# Designing a minibinder against a Denitratisoma cupin

The target is a Cupin 2 conserved barrel domain-containing protein from Denitratisoma. Its binding site is made mostly of loops, with some neighbouring strands.

Target sequence: MKTTTFKKLCISALLATSALCHAGEPAANAPAPKTADLLTYDRLYTGKNGESHFDKVTVNFKVFQYANDVPPVWVESAGLRPAKAVQFMASPTGWDGRANHPPPRRQFFIVLTGAVAFTASDGETRTLRPGQVLLMEDHQGKGHGSYNADQGISTVVAIPLAD

Starting minibinder, 65 residues: SRKEAYDRAHDYLIERLKELEDDPGTIEAFESTKGSPASVFFVMQYLLLRYDVDDEEEVEELLSA

The predicted pose of the binder on its target:
Amino acid sequence: MKTTTFKKLCISALLATSALCHAGEPAANAPAPKTADLLTYDRLYTGKNGESHFDKVTVNFKVFQYANDVPPVWVESAGLRPAKAVQFMASPTGWDGRANHPPPRRQFFIVLTGAVAFTASDGETRTLRPGQVLLMEDHQGKGHGSYNADQGISTVVAIPLAD
Amino acid sequence: SRKEAYDRAHDYLIERLKELEDDPGTIEAFESTKGSPASVFFVMQYLLLRYDVDDEEEVEELLSA
Repeated sequence: MKTTTFKKLCISALLATSALCHAGEPAANAPAPKTADLLTYDRLYTGKNGESHFDKVTVNFKVFQYANDVPPVWVESAGLRPAKAVQFMASPTGWDGRANHPPPRRQFFIVLTGAVAFTASDGETRTLRPGQVLLMEDHQGKGHGSYNADQGISTVVAIPLAD
Repeated sequence: SRKEAYDRAHDYLIERLKELEDDPGTIEAFESTKGSPASVFFVMQYLLLRYDVDDEEEVEELLSA
């Protein structure tokens, strides 16, 4: 089971490491930062009546440490998600996909440049800007619409998942 | 006309979708896109990414007719 929320530690004041002598520089074995502060992205999902809605996903990270004397990396606790494909796309200003449609699979969508707007079938619109991520899980039901919200070309990557 | 060619391509793709798709809500959603600017693109993408069906050659012929 994924634990994506409320992994919050109130023990940050307990600083038993020797790295405290050098404030501002983390020790190689320092604990991971709070995961809730690092990454949150949008999600589309299908409700009971086939309408799509937005919510948010907060990524839960864990320490991934394999080398002594280097800072750790942090990876998503839930592990890996097999992808079916990676598709880069671009669309001009005025591209209009507002007619609702379900995505083919669970799918990540990331805006690289420009801006793309997504409208859930419940009427809510969220506009993604460069670096923002949308997970589409509205593949059952009415789906969503989208359009290029930029005055120029928007570039994106779509990552349909294997499932 | 160009509109008529796109409508024929959309109708073709909907019939391909009906051969594969079990969910009537999905079929209805794509049928409702007929005449919209991206309708052909959406059905083509769905068939390709959901079912590994690539109808590009057939659609190009219909749009050229």

The site includes the target's W95 and H101, a run of prolines from P102 to P104, and the positively charged K84 and R105. The binder meets it mainly with helices 2 and 3. Every structure and binding outcome here is computed, not measured.

Each round makes substitutions in the parent, the best design so far. They are carried forward only if predicted binding improves.

## Round 1

Q: Are T33F and Q45I bad news for predicted binding?

A: Yes, very bad news. In the parent, T33 rests against target A99 and Q45 hydrogen-bonds to target Q87. The variant cannot be placed reliably. Phenylalanine may crowd the loop, and isoleucine cannot make that hydrogen bond, so either could be responsible.

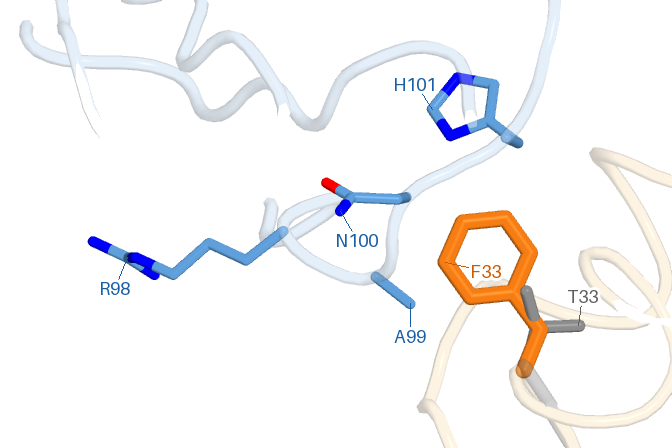
T33F, laid onto the parent's pose near target R98 to H101, with the old side chain gray, the new one orange and target residues blue. Only one of the repeated predictions is pictured each time, with dashes for its possible hydrogen bonds; only those that persist from model to model count as bonds in the text.

## Round 2

Q: Does the variant with F42D and R50V outperform the parent at binding?

A: No, it is predicted to underperform badly, and its position is uncertain. The parent's F42 lies against target W95, G97 and H101, and its R50 against target P104. Burying a charged aspartate among rings is probably costly, though R50V may contribute.

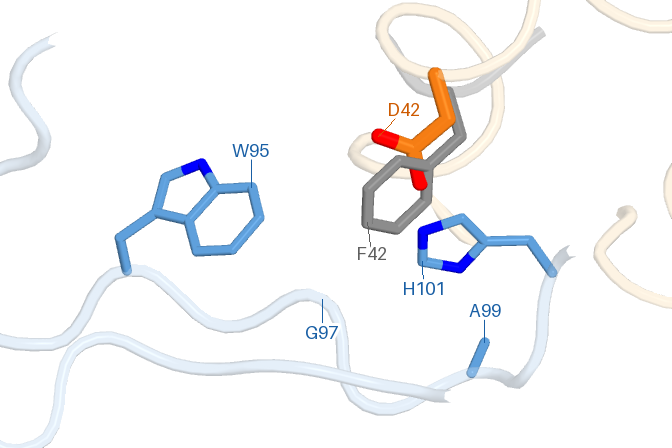
F42D beside target W95, G97, A99 and H101.

## Round 3

Q: With D23S and F41M, does the binder become less sticky toward the target?

A: Yes, it is modelled as less sticky. The parent's D23, in a loop, only grazes target G141, while its F41 leans on target W95. Losing that aromatic pairing may matter, but there is no dependable structure to check.

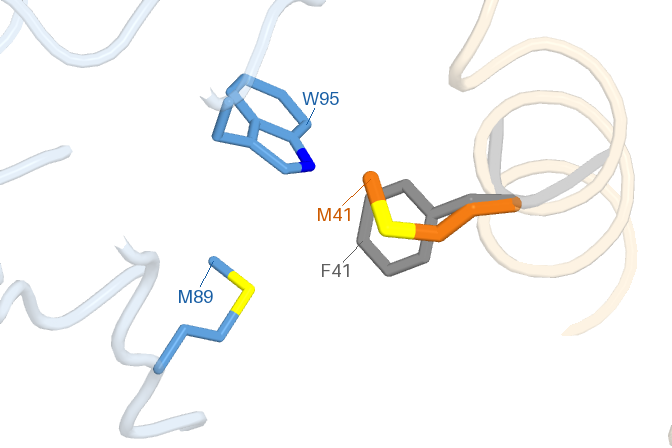
F41M, laid onto the parent's pose near target M89 and W95.

## Round 4

Q: What is the verdict on F30I with Q45H: tighter, looser or the same?

A: About the same, by prediction. Binder F30 touches target H101 and P102, whereas I30 keeps only P102. Histidine takes over the glutamine's hydrogen bond to target Q87, suggesting that another polar side chain can serve at position 45. Binder F42 also loses target W95.

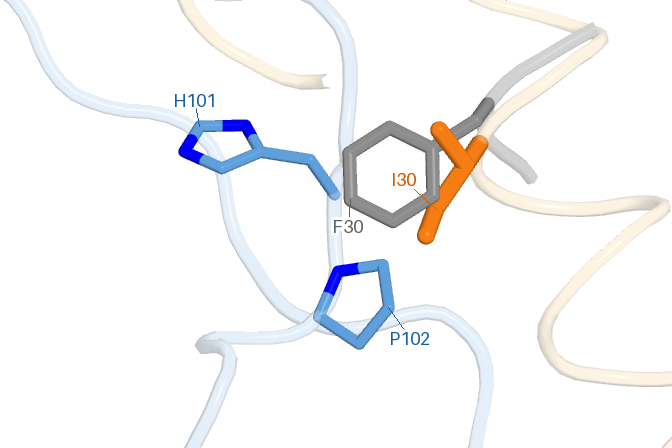
F30I beside target H101 and P102.

## Round 5

Q: May I ask whether F42W and R50Q are bad news for binding?

A: No, the predicted news is neither good nor bad. Binder W42 trades target W95 for A99, keeps G97 and H101, and adds a hydrogen bond to H101. Binder Q50 leaves target P104 and hydrogen-bonds to R105, removing a close pair of positive charges. Losses may offset these gains: binder F30, T33 and P37 let go of target H101, A99 and D96, respectively.

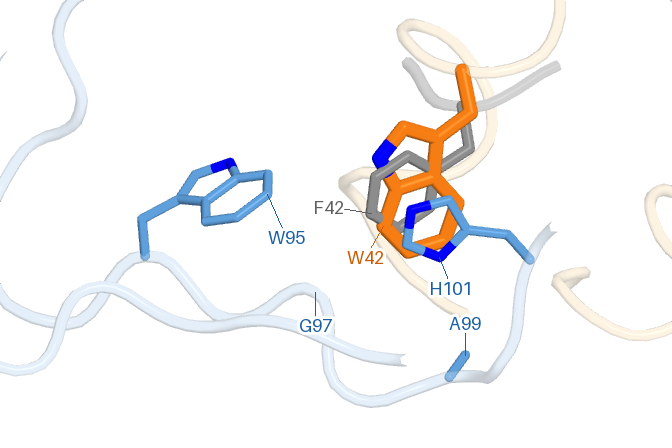
F42W among target W95, G97, A99 and H101.

## Round 6

Q: Does the variant with A38Q, L49E and D52Q outperform the parent?

A: No, its computed binding falls far short, with no trustworthy placement. In the parent, A38 skims target W95 to G97, L49 covers target P104 and makes a backbone hydrogen bond to R105, and D52 forms a salt bridge with target K84. Charging a greasy contact, neutralizing the bridge and enlarging residue 38 could each hurt.

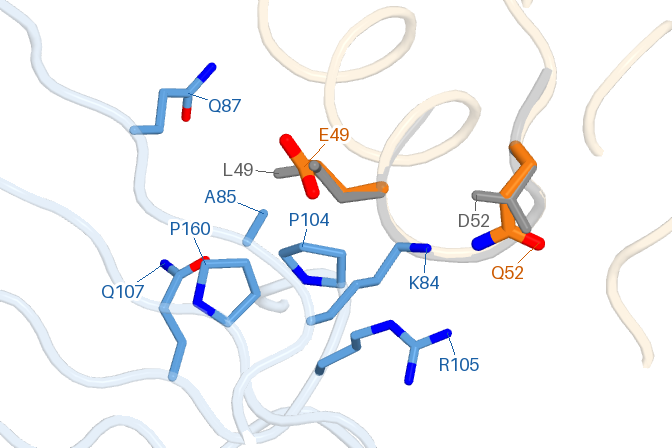
L49E and D52Q, laid onto the parent's pose near target K84, P104 and R105.

## Round 7

Q: Can you tell me whether F30V and R50E make the binder less sticky?

A: Yes, less sticky in the prediction. Valine may be too short to replace binder F30 against target H101 and P102. Glutamate at 50 might seem attractive beside target R105, but it replaces an arginine that lies along target P104. The variant's pose is unresolved, so the cause stays open.

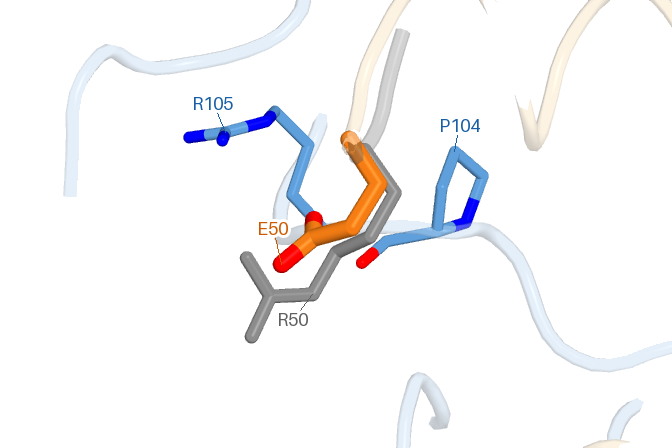
R50E beside target P104 and R105.

## Round 8

Q: Your verdict on S36T, Y46F and L49K: tighter, looser or the same?

A: Much looser, as computed, with no convincing pose. The parent's S36 only brushes target A99, its Y46 rests on target P103 and P104, and its L49 on P104. Both charges tried at 49 accompany large losses, which suggests a need for a nonpolar side chain, though neither is tested alone.

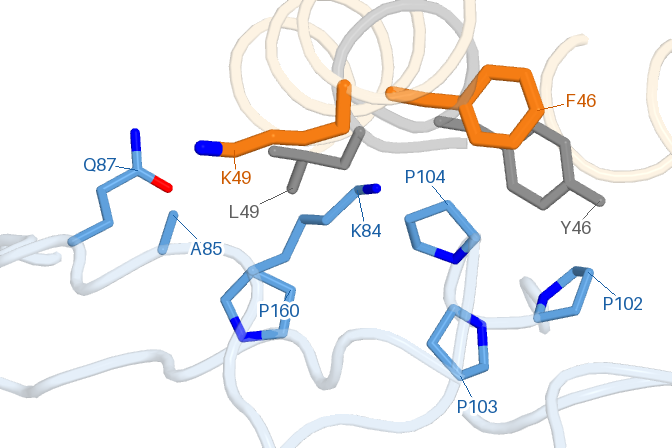
L49K and Y46F near target K84 and P102 to P104.

## Round 9

Q: Are A29M, F41L and D52N bad news for predicted binding?

A: Yes, seriously so. The parent's A29 sits at the edge of target N100, P102, G141 and K142. The variant adds bulk there, removes the ring facing target W95 and loses the charge paired with target K84. Without a reliable structure, the blame cannot be divided.

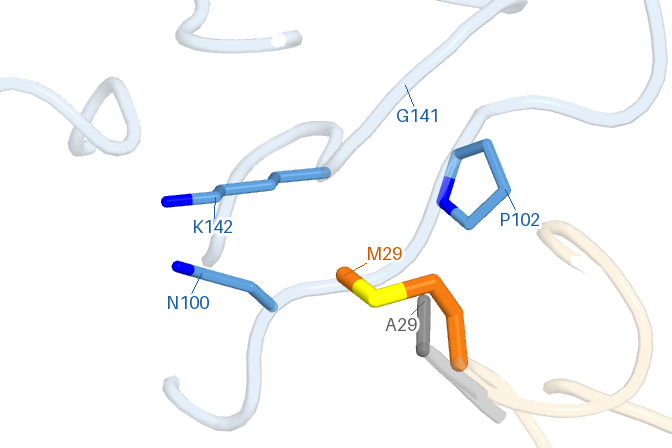
A29M near target N100, P102, G141 and K142.

## Round 10

Q: Does the variant with A38E and R50Q outperform the parent?

A: No, it is predicted to underperform, and its placement is unclear. R50Q is tolerated alongside F42W in round 5, so suspicion leans toward A38E, which would put a larger, negative side chain near target D96.

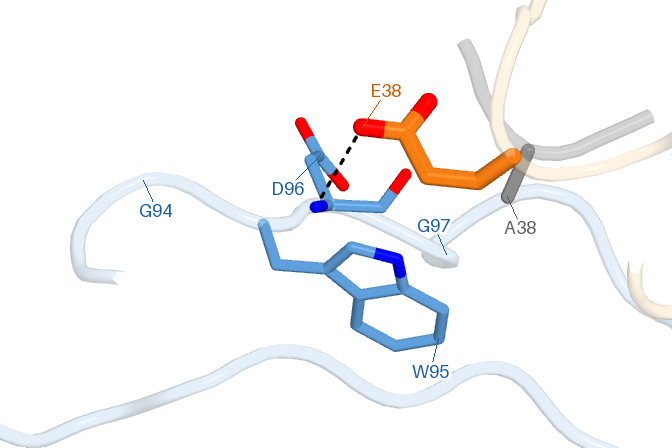
A38E beside target G94, W95, D96 and G97.

## Round 11

Q: With F30M, does the binder become less sticky?

A: No, it is modelled as about equally sticky. Methionine reaches target H101 and P102 just as phenylalanine does, so a flexible nonpolar chain can apparently stand in for the ring. Binder F42 shifts from target W95 to A99.

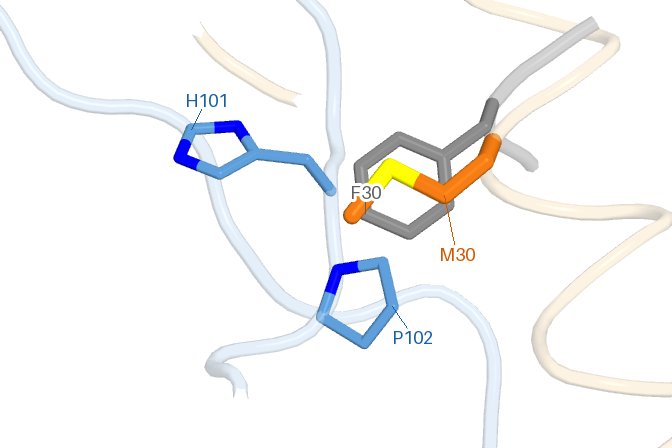
F30M beside target H101 and P102.

## Round 12

Q: G25L with Y46F: tighter, looser or the same?

A: Tighter, by prediction, and this becomes the parent. Binder L25 settles against target G141, which glycine hardly reaches. Binder F46, lacking tyrosine's hydroxyl, adds target P102 to P103 and P104, and binder A29 gains target K142. Better nonpolar packing at either substituted position could explain the gain. Y46F also appears in round 8, so a losing combination need not condemn each member.

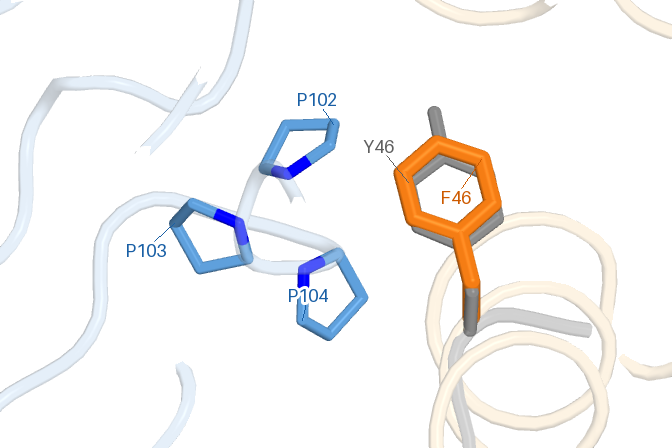
Y46F beside target P102, P103 and P104.

## Round 13

Q: Is F30W bad news for binding?

A: No, it is predicted to be good news, and W30 joins the parent. The larger ring keeps target H101 and P102. Binder L25 gains target K142, and binder T26 and R50 hydrogen-bond to the backbone of target G141 and H139, respectively, although binder F42 loses target G97. This lone substitution earns the credit, perhaps by adjusting how the binder sits.

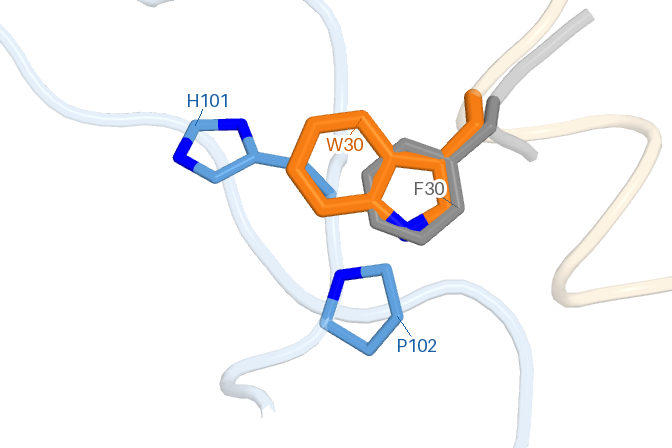
F30W beside target H101 and P102.

## Round 14

Q: Does the variant with T26A, W30F and A38G outperform the parent?

A: No, they perform about alike in the prediction. T26A gives up packing against target P102 and the hydrogen bond to target G141, while A38G draws back from target W95. Binder F30 keeps target H101 and P102, and binder F42 regains target G97. The contacts do not explain why the losses cost so little.

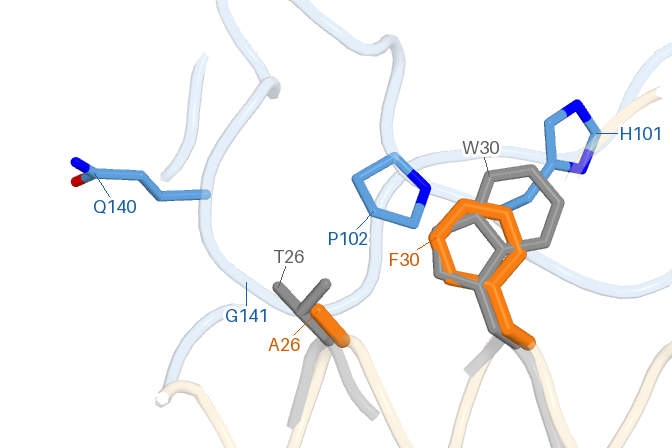
W30F and T26A near target H101, P102, Q140 and G141.

## Round 15

Q: With A29M, A38V and D52N, does the binder become less sticky?

A: Yes, it is computed to be less sticky, despite new contacts. Binder M29 adds target N100 to K142, V38 adds target G97 and H101 to W95, and binder P37 reaches W95 too. However, the salt bridge to target K84 becomes a hydrogen bond, binder D23 and T26 lose their hydrogen bonds to target G141, and T26 leaves target P102. These losses may outweigh the extra packing.

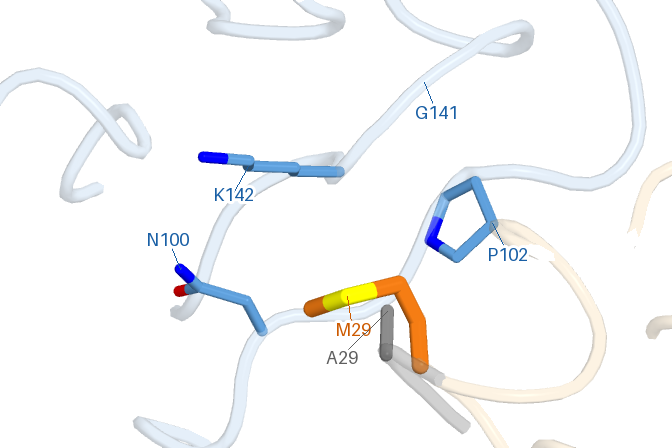
A29M among target N100, P102, G141 and K142.

## Round 16

Q: What is the verdict on A38G with F46L: tighter, looser or the same?

A: Far looser, as modelled, with no credible pose. The parent's A38 touches target W95, and its F46 spans target P102 to P104. Since A38G is tolerated in round 14, F46L is the likelier cause. An aromatic face stacks well against proline rings, and leucine has none.

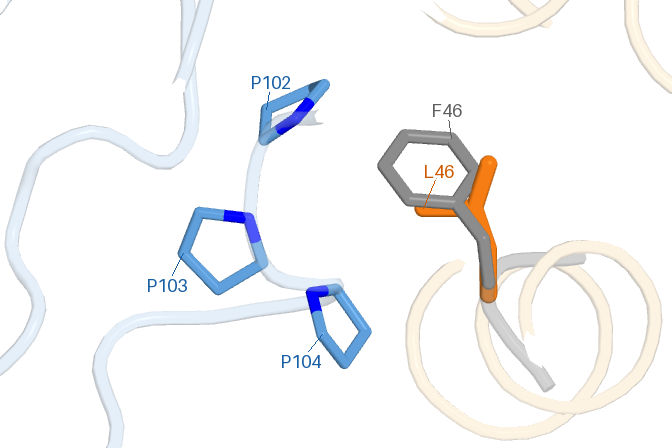
F46L beside target P102, P103 and P104.

## Round 17

Q: Are E21L, T26A and W30F bad news for binding?

A: No, the prediction brings good news, and all three enter the parent. As in round 14, binder A26 largely releases target P102 and G141, F30 holds target H101 and P102, and F42 regains target G97. This time binder A38 stays and loop residue 21 becomes leucine. Neither E21 nor L21 touches the target consistently, so the contacts leave the gain unexplained.

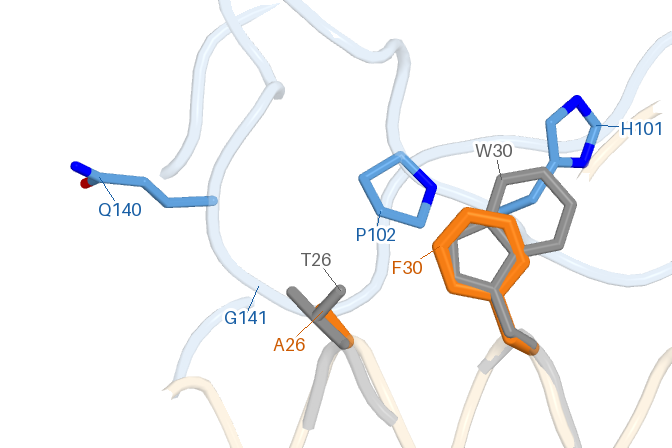
W30F and T26A beside target H101, P102, Q140 and G141.

## Round 18

Q: Does the variant with A38G, S39G and D55L outperform the parent?

A: Yes, it is predicted to outperform, and it is kept. Binder residue 38 goes from resting on target W95 to grazing W95 and D96, while 39 and 55 have no lasting target contact before or after. Binder A29 gains target N100, and binder F41 gains target M89. The glycines may let helix 3 settle differently, but no substitution is isolated.

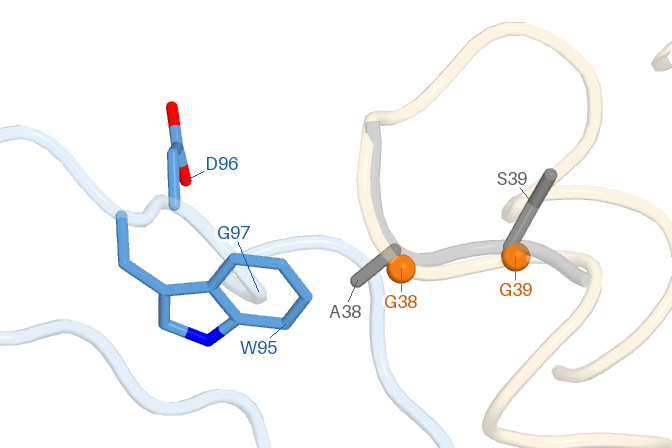
A38G and S39G near target W95, D96 and G97.

## The overall best design

The round 18 variant is the best, with far better predicted binding than the start and a confidently modelled interface. It carries E21L, G25L, T26A, A38G, S39G, Y46F and D55L.

Final sequence: SRKEAYDRAHDYLIERLKELLDDPLAIEAFESTKGSPGGVFFVMQFLLLRYDVDLEEEVEELLSA

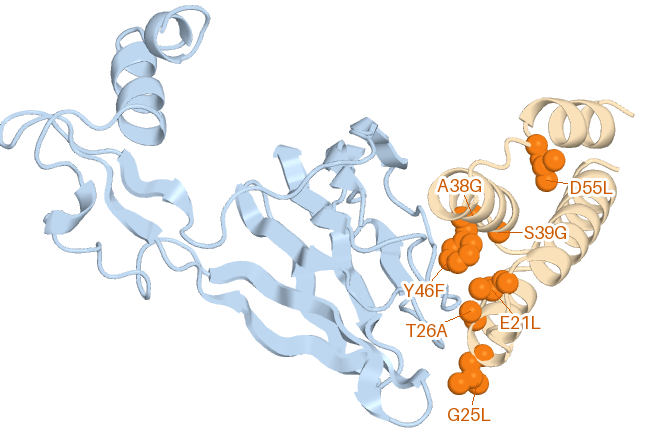
The whole final complex, with the target pale blue, the binder pale orange and side chains that differ from the start as orange spheres.

## What this target wants from a binder

The predictions favor aromatic side chains against the target's rings: binder F46 across target P102 to P104, and binder F42 against target W95, G97 and H101. Binder position 30 suits a large nonpolar residue facing target H101 and P102. Tryptophan wins the direct comparison there, although the best design has phenylalanine. Binder L25 extends the packing to target G141 and K142, F41 to target M89, and L49 to target P104 and P160.

Around this core, the favored designs keep a hydrogen-bonding residue at 45 for target Q87 and aspartate at 52 for target K84, while binder D23 and R50 bond to the target's backbone. Binder positions 29 and 38 stay small.

The predictions argue against charge at binder positions 42 and 49, bulk at 29, 33 or 38, and loss of the ring at 41 or 46 or the charge at 52. These warnings come from combined substitutions, so each remains an inference.